# Mutations at the interface of a nanobody and a response regulator domain

The starting design was a 116-residue nanobody (VHH) modelled against a response regulatory domain-containing protein from Tessaracoccus.

Target sequence: MSPTVLVVEDDADVRSLIAFALGLDESWRVLTADSVAAALTVLESDGDVDIVLTDGQLGDGTSETVRAAAAPRPVVLLSAWADGPSANRVPETGYAVRIAKPFDPMTLSAALSSALAARSQHPDGE

Starting nanobody: EVQLVESGGGQVETGGSLRLSCQASGSVSSIRFIAWFRQRPGKEREFVATILGSSGSTTYGSSVKGRFTISRDNAKSTVYLQMNSLKPEDTAVYYCYAESRDGQSWGQGTQVTVSS

A model of the two together, with the target as the first chain:
């Protein structure tokens, strides 16, 4: 049973590469969105999304709106600032993990699996 | 549509170098990324390297990182794979792959043989 990831990325080249890498050998069911609005539509209509991978900046907003709508699903932040003077641009509260650009697309599956596994160890008793 | 033609394969001794070329034609402006894959005897195809169409950003598979370099000549619509410090384990058919707005394209492959 393959988990489902929603990839939110406004750059078509990056989005295509991520979807290709995650779709290899059927390890993931991959859904894509090119905007905050598109991501919210998918999250509202598809109860099977297990994890979200999102760029921090999108054409119509930021990852913060996507993260809020995705809760309690884990959200992985794809950051544009890997090597700046403070390559310590800290992820906002509530992100499971931050992946710096440029990234190795073949490492994404392991990062997402780890984030998903950590989430499953956190039952909510309310 | 995008068409891809690989060249530059051949036989080389362990420790040697080869440079593969992948020339793209057709709807090249629609390309999202170009990648190299390889298929070793009896194995599944595996990722080698990729270069993004717009940004030119590159990434590599762990088995080739530090030894192989992917690059692009935009004027010639050609992507190169420079392979240094070759090992017998690098013996494979190397394939160029393009993902574009119009679909997927594979080259026919070029054989690389690294002799002991």
């Amino acid at each position: 049973m393959s988990p489902t990831v929603l990839v939110v990325e406004d750059d078509a080249d990056v989005r295509s590469l991520i979807a290709f890498a995650l779709g290899l050998d059927e390890s993931w069911r991959v859904l894509t969105a090119d905007s905050v609005a598109a991501a919210l539509t998918v999250l509202e209509s598809d109860g099977d999304v297990d994890i979200v991978l999102t760029d921090g900046q999108l054409g119509d907003g930021t990852s913060e709106t996507v993260r809020a709508a995705a809760a309690p699903r884990p959200v992985v932040l794809l950051s544009a600032w890997a090597d700046g003077p403070s390559a310590n641009r800290v992820p906002e509260t509530g992100y499971a993990v931050r992946i710096a650009k440029p990234f190795d697309p073949m490492t994404l599956s392991a990062a997402l699996s780890s984030a998903l596994a950590a989430r499953s160890q956190h039952p909510d008793g309310e | 549509e995008v068409q891809l033609v690989e060249s530059g394969g051949g036989q080389v001794e362990t420790g040697g170098s080869l440079r593969l070329s992948c020339q793209a034609s057709g709807s090249v402006s629609s390309i999202r990324f170009i990648a190299w894959f390889r298929q070793r005897p009896g194995k599944e195809r595996e990722f080698v390297a990729t270069i993004l169409g717009s940004s030119g950003s590159t990434t590599y598979g762990s088995s080739v990182k530090g030894r192989f370099t992917i690059s692009r000549d935009n004027a010639k619509s050609t992507v190169y794979l420079q392979m240094n410090s070759l090992k017998p384990e690098d013996t494979a058919v190397y394939y160029c792959y393009a993902e574009s707005r119009d679909g997927q394209s594979w080259g026919q492959g070029t054989q690389v043989t690294v002799s002991s």

Numbering runs sequentially along each chain, without an antibody numbering scheme. All structures were computed, and every statement about binding is a prediction drawn from a modelled interface, not a measurement.

The nanobody sat along a target helix. In CDR1, Arg32 lay against the target's Ala12, Asp13 and Ser16, and Phe33 against Ser16, Leu17 and Phe20. In CDR2, Thr50 met Leu17 and Ser54 hydrogen-bonded to Asp13. Framework Phe37 and CDR3 Tyr97 also reached Phe20, while framework Phe47 rested on the target's Pro105 and Met106. Every mutation below was made in the nanobody, on the running best.

## The helix from Ala12 to Phe20

Trial 1 made R32E/Y97W, replacing the arginine beside the target's Ala12, Asp13 and Ser16 and the tyrosine on Phe20. Predicted binding fell sharply against the running best, still the starting design. No reliable pose emerged. Glutamate may have been repelled by Asp13, or tryptophan may have been too large for its site.

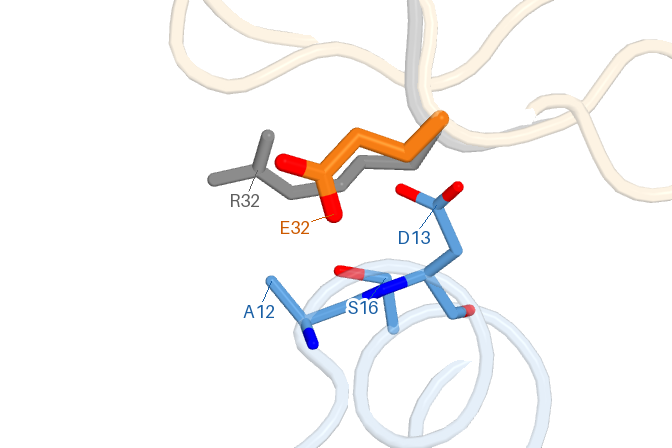
R32E overlaid on the earlier pose near target Ala12, Asp13 and Ser16, with the old side chain gray, the new one orange and target residues blue. These views use one predicted model apiece and draw its polar contacts as dashes; a bond that most other predictions lack is treated as absent in the text.

Trial 2, G53S/E99Y, enlarged a CDR2 glycine that grazed the target's Asp13 and a CDR3 glutamate that grazed Ser16 and Phe20. According to the model, the pair probably lowered affinity. The variant could not be placed with confidence, leaving the cause open, although such light contacts need not have meant spare room.

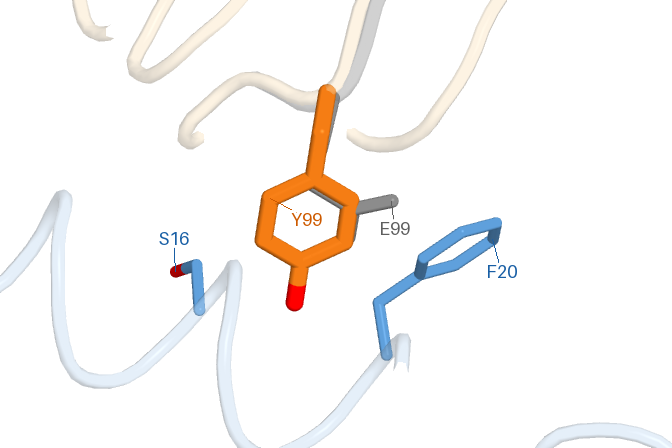
E99Y overlaid on the earlier pose, with target Ser16 and Phe20.

Trial 3 introduced F33A/Y97Q. Both original rings lay on the target's Phe20, and Phe33 also covered Ser16 and Leu17. The binding prediction was much weaker than for the running best. The pose was uncertain, plausibly because a methyl group and a polar amide offered too little nonpolar surface to Leu17 and Phe20.

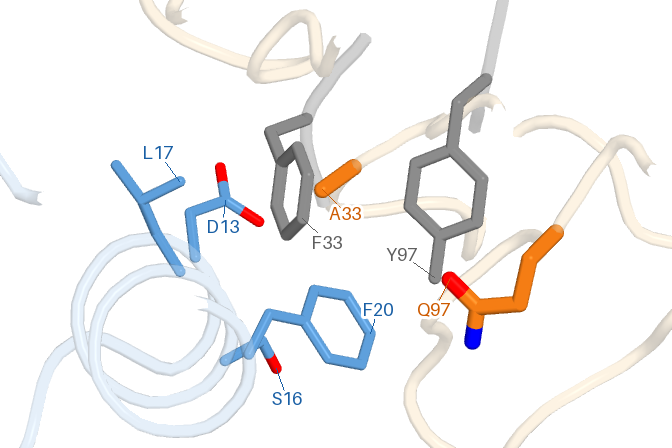
F33A/Y97Q, with target Asp13, Ser16, Leu17 and Phe20.

In trial 4, F33Y/G53A added a hydroxyl to the ring on the target's Ser16, Leu17 and Phe20, and a methyl to the glycine near Asp13. Computed binding dropped steeply. There was no dependable pose, but a hydroxyl buried without a partner, or crowding at position 53, could have been responsible.

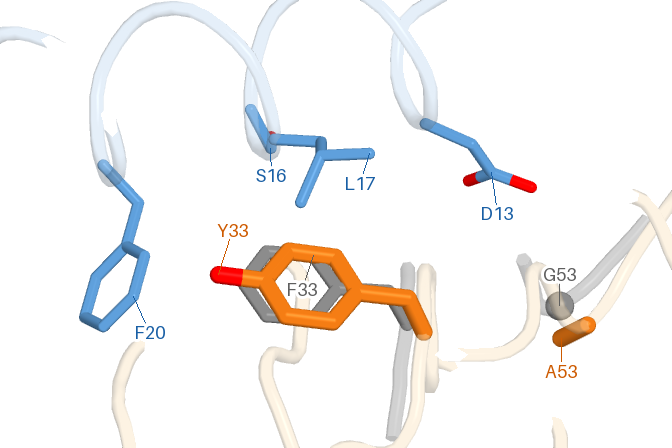
F33Y/G53A overlaid on the earlier pose, with target Asp13, Ser16, Leu17 and Phe20.

Trial 5, F33Y/S54I, altered the same ring along with the serine that hydrogen-bonded to the target's Asp13. The model indicated a large loss of affinity, and again found no convincing placement. Isoleucine cannot form a side-chain hydrogen bond, though the recurrence of F33Y also cast suspicion on the tyrosine. The starting design remained the running best.

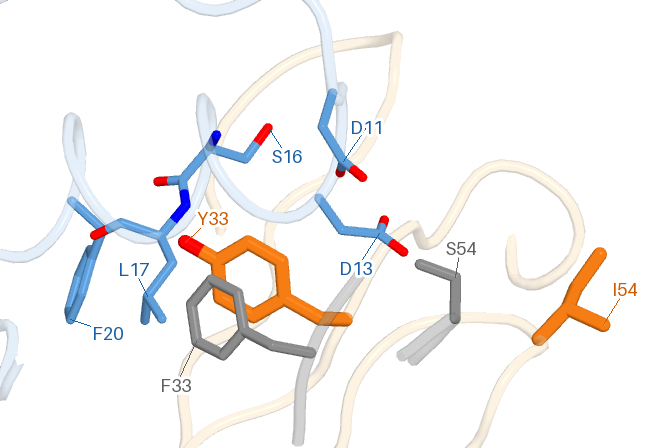
F33Y/S54I, with target Asp11, Asp13, Ser16, Leu17 and Phe20.

## Leu17 and the neighbouring loop

Trial 6 made I31D/T59W. Ile31 in CDR1 had no persistent target contact, and Thr59 in CDR2 only brushed the target's Phe103, Asp104 and Pro105. Predicted binding improved, and this variant became the running best. Trp59 spread across the target's Val14, Leu17, Lys101, Pro102 and Phe103, and nanobody Ser62 gained hydrogen bonding to target Asp104. Asp31 merely grazed Asp13. The broad indole, bridging nonpolar surface on the helix and loop, was the likelier contributor, although it was not tested alone.

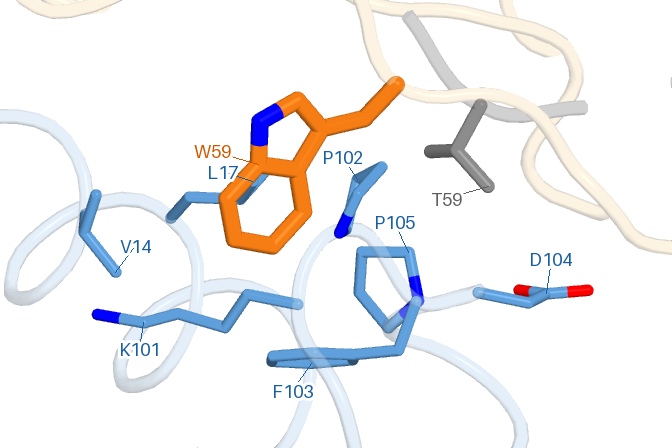
T59W, with target Val14, Leu17 and Lys101 through Pro105.

Trial 7, R32Y/T50V, changed the arginine on the target's Ala12, Asp13 and Ser16 and the threonine on Leu17. Modelled binding went down relative to the running best. Tyr32 kept Ala12 and Ser16 but lost Asp13, while Val50 stayed on Leu17. Trp59 also left target Lys101, and Ser62 lost its side-chain bond to target Asp104. Removing a positive charge beside Asp13 may have been a cost in this setting.

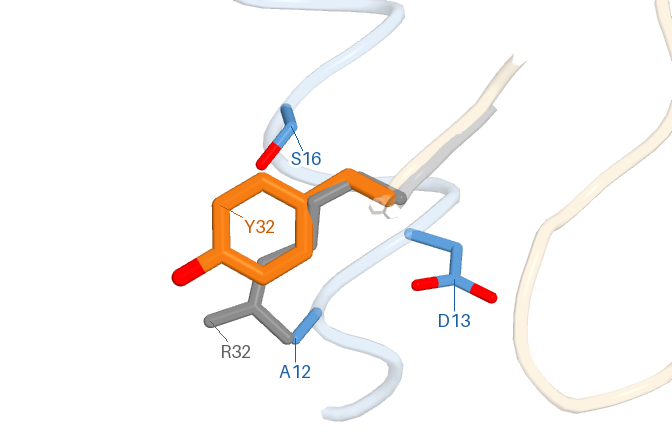
R32Y, with target Ala12, Asp13 and Ser16.

Trial 8 made V28I/T50V, pairing the same change on the target's Leu17 with one at a CDR1 valine that had no lasting contact. The model suggested higher affinity, and both mutations were carried into the running best. Ile28 stayed clear of the target and Val50 lay on Leu17. Nanobody Phe47 gained contact with target Asp104, while Trp59 lost Lys101 and Ser62 no longer bonded to Asp104, so those contacts appeared dispensable. Exchanging threonine's hydroxyl for a methyl probably suited the leucine, but an indirect effect of Ile28 could not be excluded.

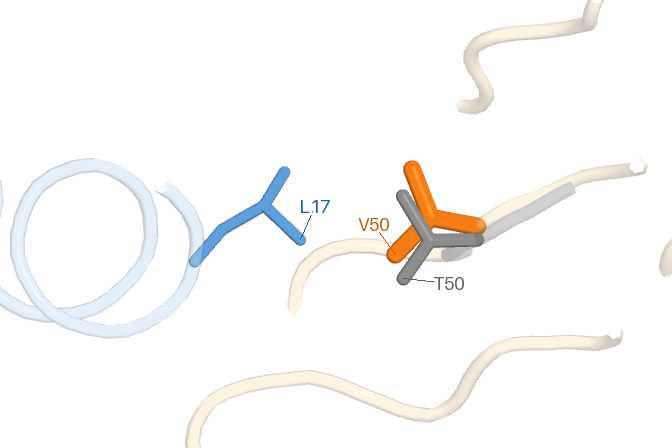
T50V, with target Leu17.

## Asp13 and the surrounding contacts

Trial 9 combined R32Y/G53S. Arg32 still lay on the target's Ala12, Asp13 and Ser16, and the Gly53 backbone now hydrogen-bonded to Asp13. Binding was predicted to be far weaker than for the running best. No trustworthy pose was obtained. Glycine permits backbone shapes that other residues resist, so serine may have disturbed this loop just as the nearby positive charge was removed.

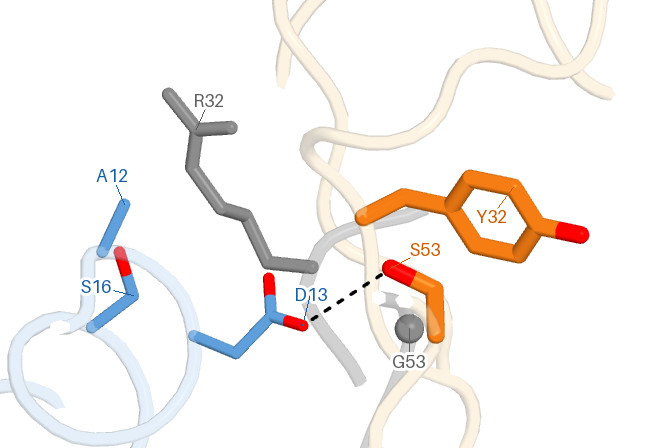
R32Y/G53S, with target Ala12, Asp13 and Ser16.

Trial 10, W59T/E99F, removed the tryptophan from the target's Val14, Leu17, Pro102 and Phe103 and replaced the glutamate skimming Ser16 and Phe20. Computed binding declined steeply, and the model did not settle on a pose. Losing the indole's coverage was a plausible cause, though a ring at position 99 may have added to the damage.

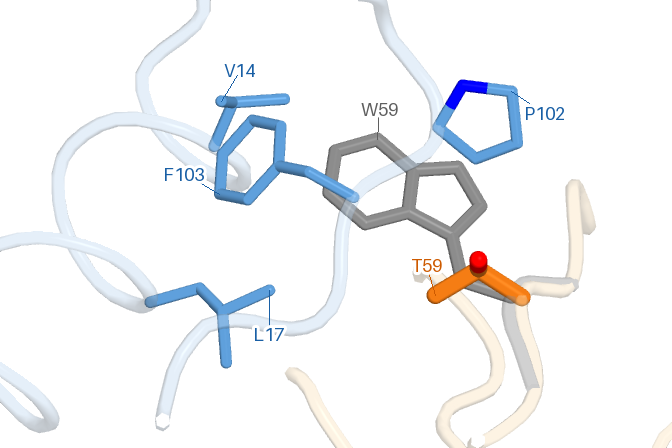
W59T overlaid on the earlier pose, with target Val14, Leu17, Pro102 and Phe103.

Trial 11 made R32Y/G53Y, replacing the arginine that lay against the target's Asp13 and the glycine bonded to it. By the model's estimate, affinity was greatly reduced. Tyr53 preserved the backbone hydrogen bond, but Tyr32 only brushed Asp13 and no longer rested on Ala12 or Ser16. Bulk at position 53 may have displaced CDR1 from the helix.

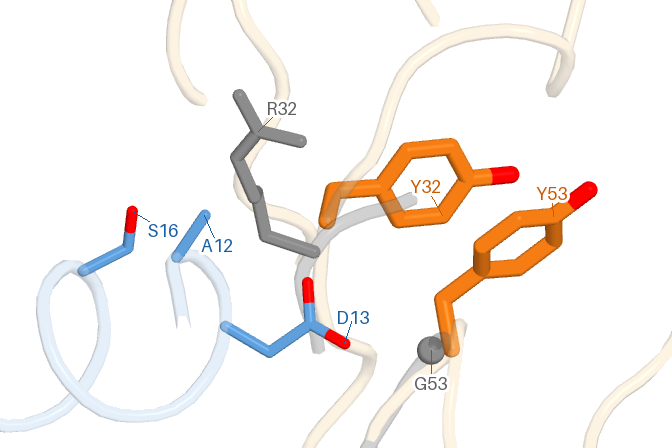
R32Y/G53Y, with target Ala12, Asp13 and Ser16.

In trial 12, V50T/E99Y restored threonine in place of the valine on the target's Leu17 and changed the glutamate near Ser16 and Phe20. The prediction was for much weaker binding. Tyr99 settled against Ser16, whereas Thr50 scarcely reached Leu17. The added ring may have loosened the nonpolar packing nearby, so that its new contact brought no net benefit.

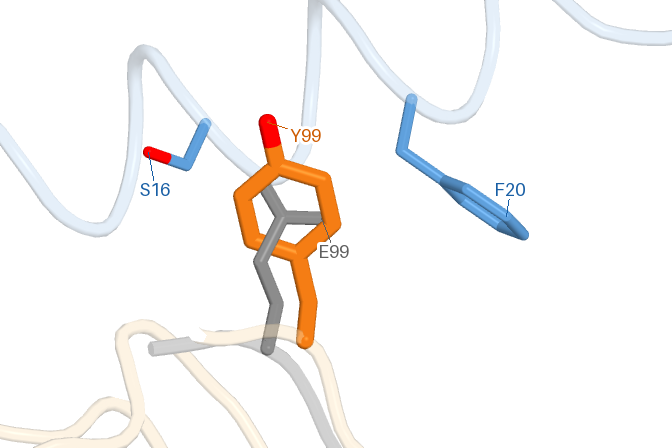
E99Y, with target Ser16 and Phe20.

Trial 13, R32L/F33W, changed the adjacent CDR1 residues that together covered the target helix from Ala12 to Phe20. Predicted binding fell far below the running best. Trp33 retained Ser16, Leu17 and Phe20 and added Asp13, but Leu32 made no sustained contact. Leucine may have been too short and nonpolar for this site, or the larger ring may have pushed it away.

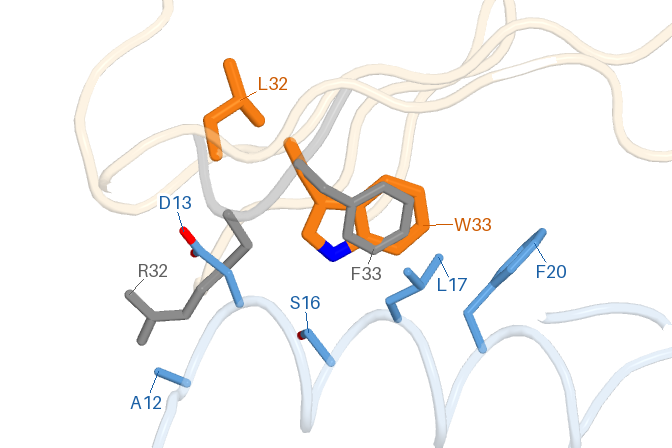
R32L/F33W, with target Ala12, Asp13, Ser16, Leu17 and Phe20.

## The surface facing CDR2

Trial 14 made W59T/D102S. Trp59 covered the target's Val14, Leu17, Pro102 and Phe103, whereas the nanobody's Asp102, in CDR3, had no stable contact. Per the model, affinity probably decreased. Thr59 only skimmed target residues Phe103 to Pro105, and Ser102 remained out of contact. This was the clearest evidence for tryptophan at position 59, since the accompanying mutation lay off the interface.

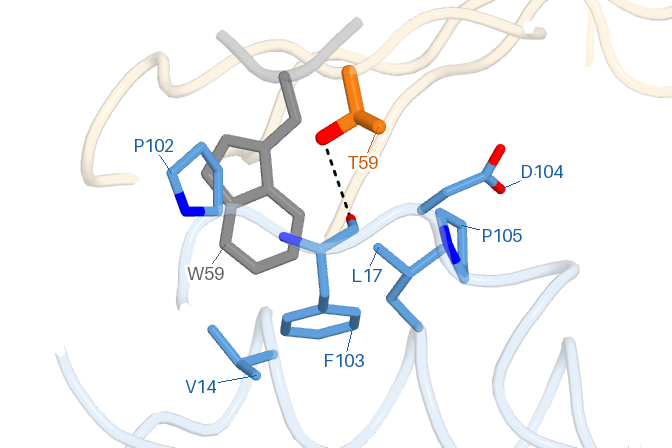
W59T, with target Val14, Leu17 and Pro102 through Pro105.

Trial 15, G53I/W59T, removed the same tryptophan together with the glycine bonded to the target's Asp13. The modelled loss of binding was large. Ile53 kept the backbone hydrogen bond, and Thr59 rested only on Phe103. The deficit exceeded that of trial 14, suggesting that a branched residue at position 53 carried a cost of its own.

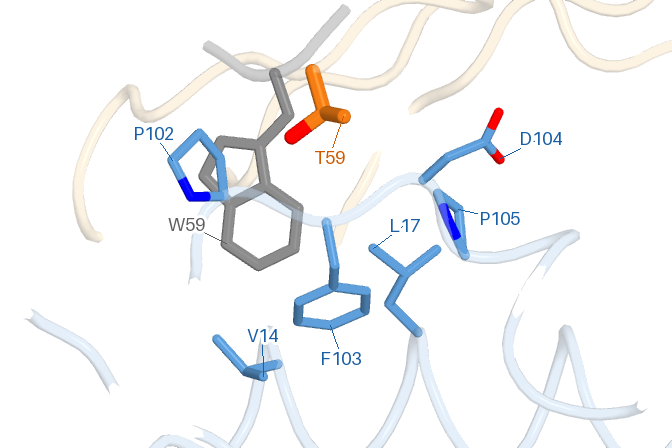
W59T, with target Val14, Leu17 and Pro102 through Pro105.

Trial 16 introduced V50T/S54T, at the valine on the target's Leu17 and the serine bonded to Asp13. Predicted binding was down on the running best. Thr50 stayed on Leu17 and Thr54 kept serine's hydrogen bonding. Nanobody Phe37, Trp59 and Ser62 gained contact with target Leu24, Lys101 and Asp104, respectively, while Phe47 lost Asp104. These contacts did not explain the decline, although the return of a polar group beside Leu17 may have contributed.

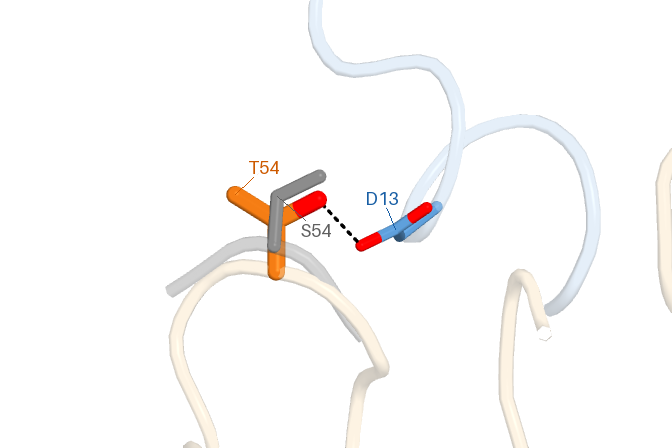
S54T, with target Asp13.

## Ala12, Ser16 and Phe20

Trial 17, R32K/S54F, changed the arginine on the target's Ala12, Asp13 and Ser16 and the serine bonded to Asp13. The model pointed to lower affinity. Lys32 touched only Ser16, and Phe54 bonded to Asp13 through its backbone alone. Keeping the positive charge had not preserved arginine's coverage, and the missing serine hydroxyl was another likely cost.

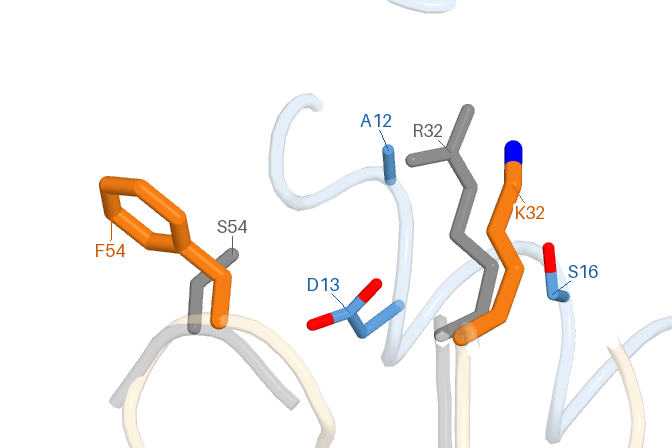
R32K/S54F, with target Ala12, Asp13 and Ser16.

Trial 18 made R32Y/Y97V, replacing the arginine on the target's Ala12, Asp13 and Ser16 and the tyrosine on Phe20. Binding was predicted to improve on the running best, and both mutations were kept. Tyr32 lay on Ala12 and Ser16, Val97 maintained contact with Phe20, and the nanobody's Gln104 now reached Phe20 too. The compact valine may have let CDR3 close around that ring. Because R32Y had previously appeared only in variants with weaker predictions, Y97V or the combination was the likelier source of the gain.

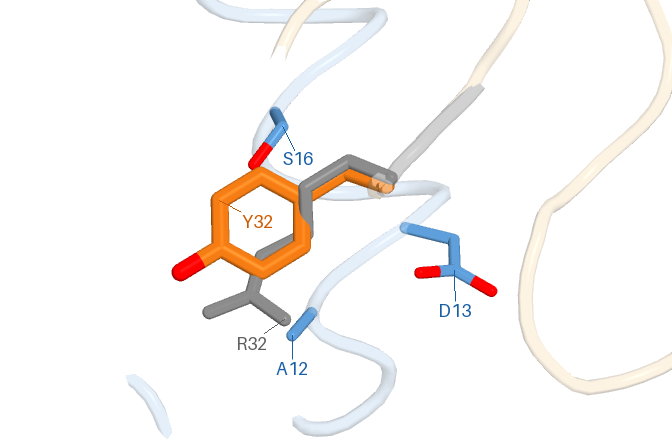
R32Y, with target Ala12, Asp13 and Ser16.

## The resulting complex

The best design overall came from trial 18 and carried V28I/I31D/R32Y/T50V/T59W/Y97V. Its interface was modelled with confidence, and its predicted binding was far better than that of the starting design.

Final nanobody: EVQLVESGGGQVETGGSLRLSCQASGSISSDYFIAWFRQRPGKEREFVAVILGSSGSTWYGSSVKGRFTISRDNAKSTVYLQMNSLKPEDTAVYYCVAESRDGQSWGQGTQVTVSS

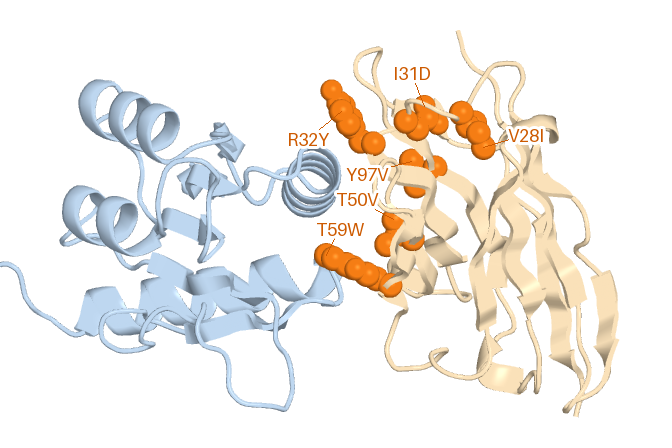
The final complex, with the target pale blue, the nanobody pale orange and side chains that differ from the start as orange spheres.

## What the predictions favored

The predictions favored close-fitting nonpolar cover for the target's Leu17 and Phe20. Nanobody Phe33 spanned both, Val50 met Leu17, and Phe37, Val97, Gln104 and Trp106 gathered around Phe20. A large aromatic side chain was preferred at position 59, where tryptophan joined the target's Val14 and Leu17 to Pro102 and Phe103. Framework Phe47 and Phe37 extended the interface over target Asp104, Pro105 and Met106.

At the target's Asp13, the favored arrangement was hydrogen bonding from Gly53 and a small hydroxyl-bearing residue, Ser54, with Leu52 packed alongside. Position 32 did best with a long or flat side chain covering Ala12 and Ser16: arginine, or tyrosine when accompanied by Val97.

The predictions argued against replacing Phe33 or Gly53, putting nonpolar residues at position 54 or rings at 99, returning to threonine at 50 or 59, and using glutamate, leucine or lysine at 32 or tryptophan or glutamine at 97. Since mutations were always tested in pairs, these preferences remained inferences, firmest where several pairings agreed.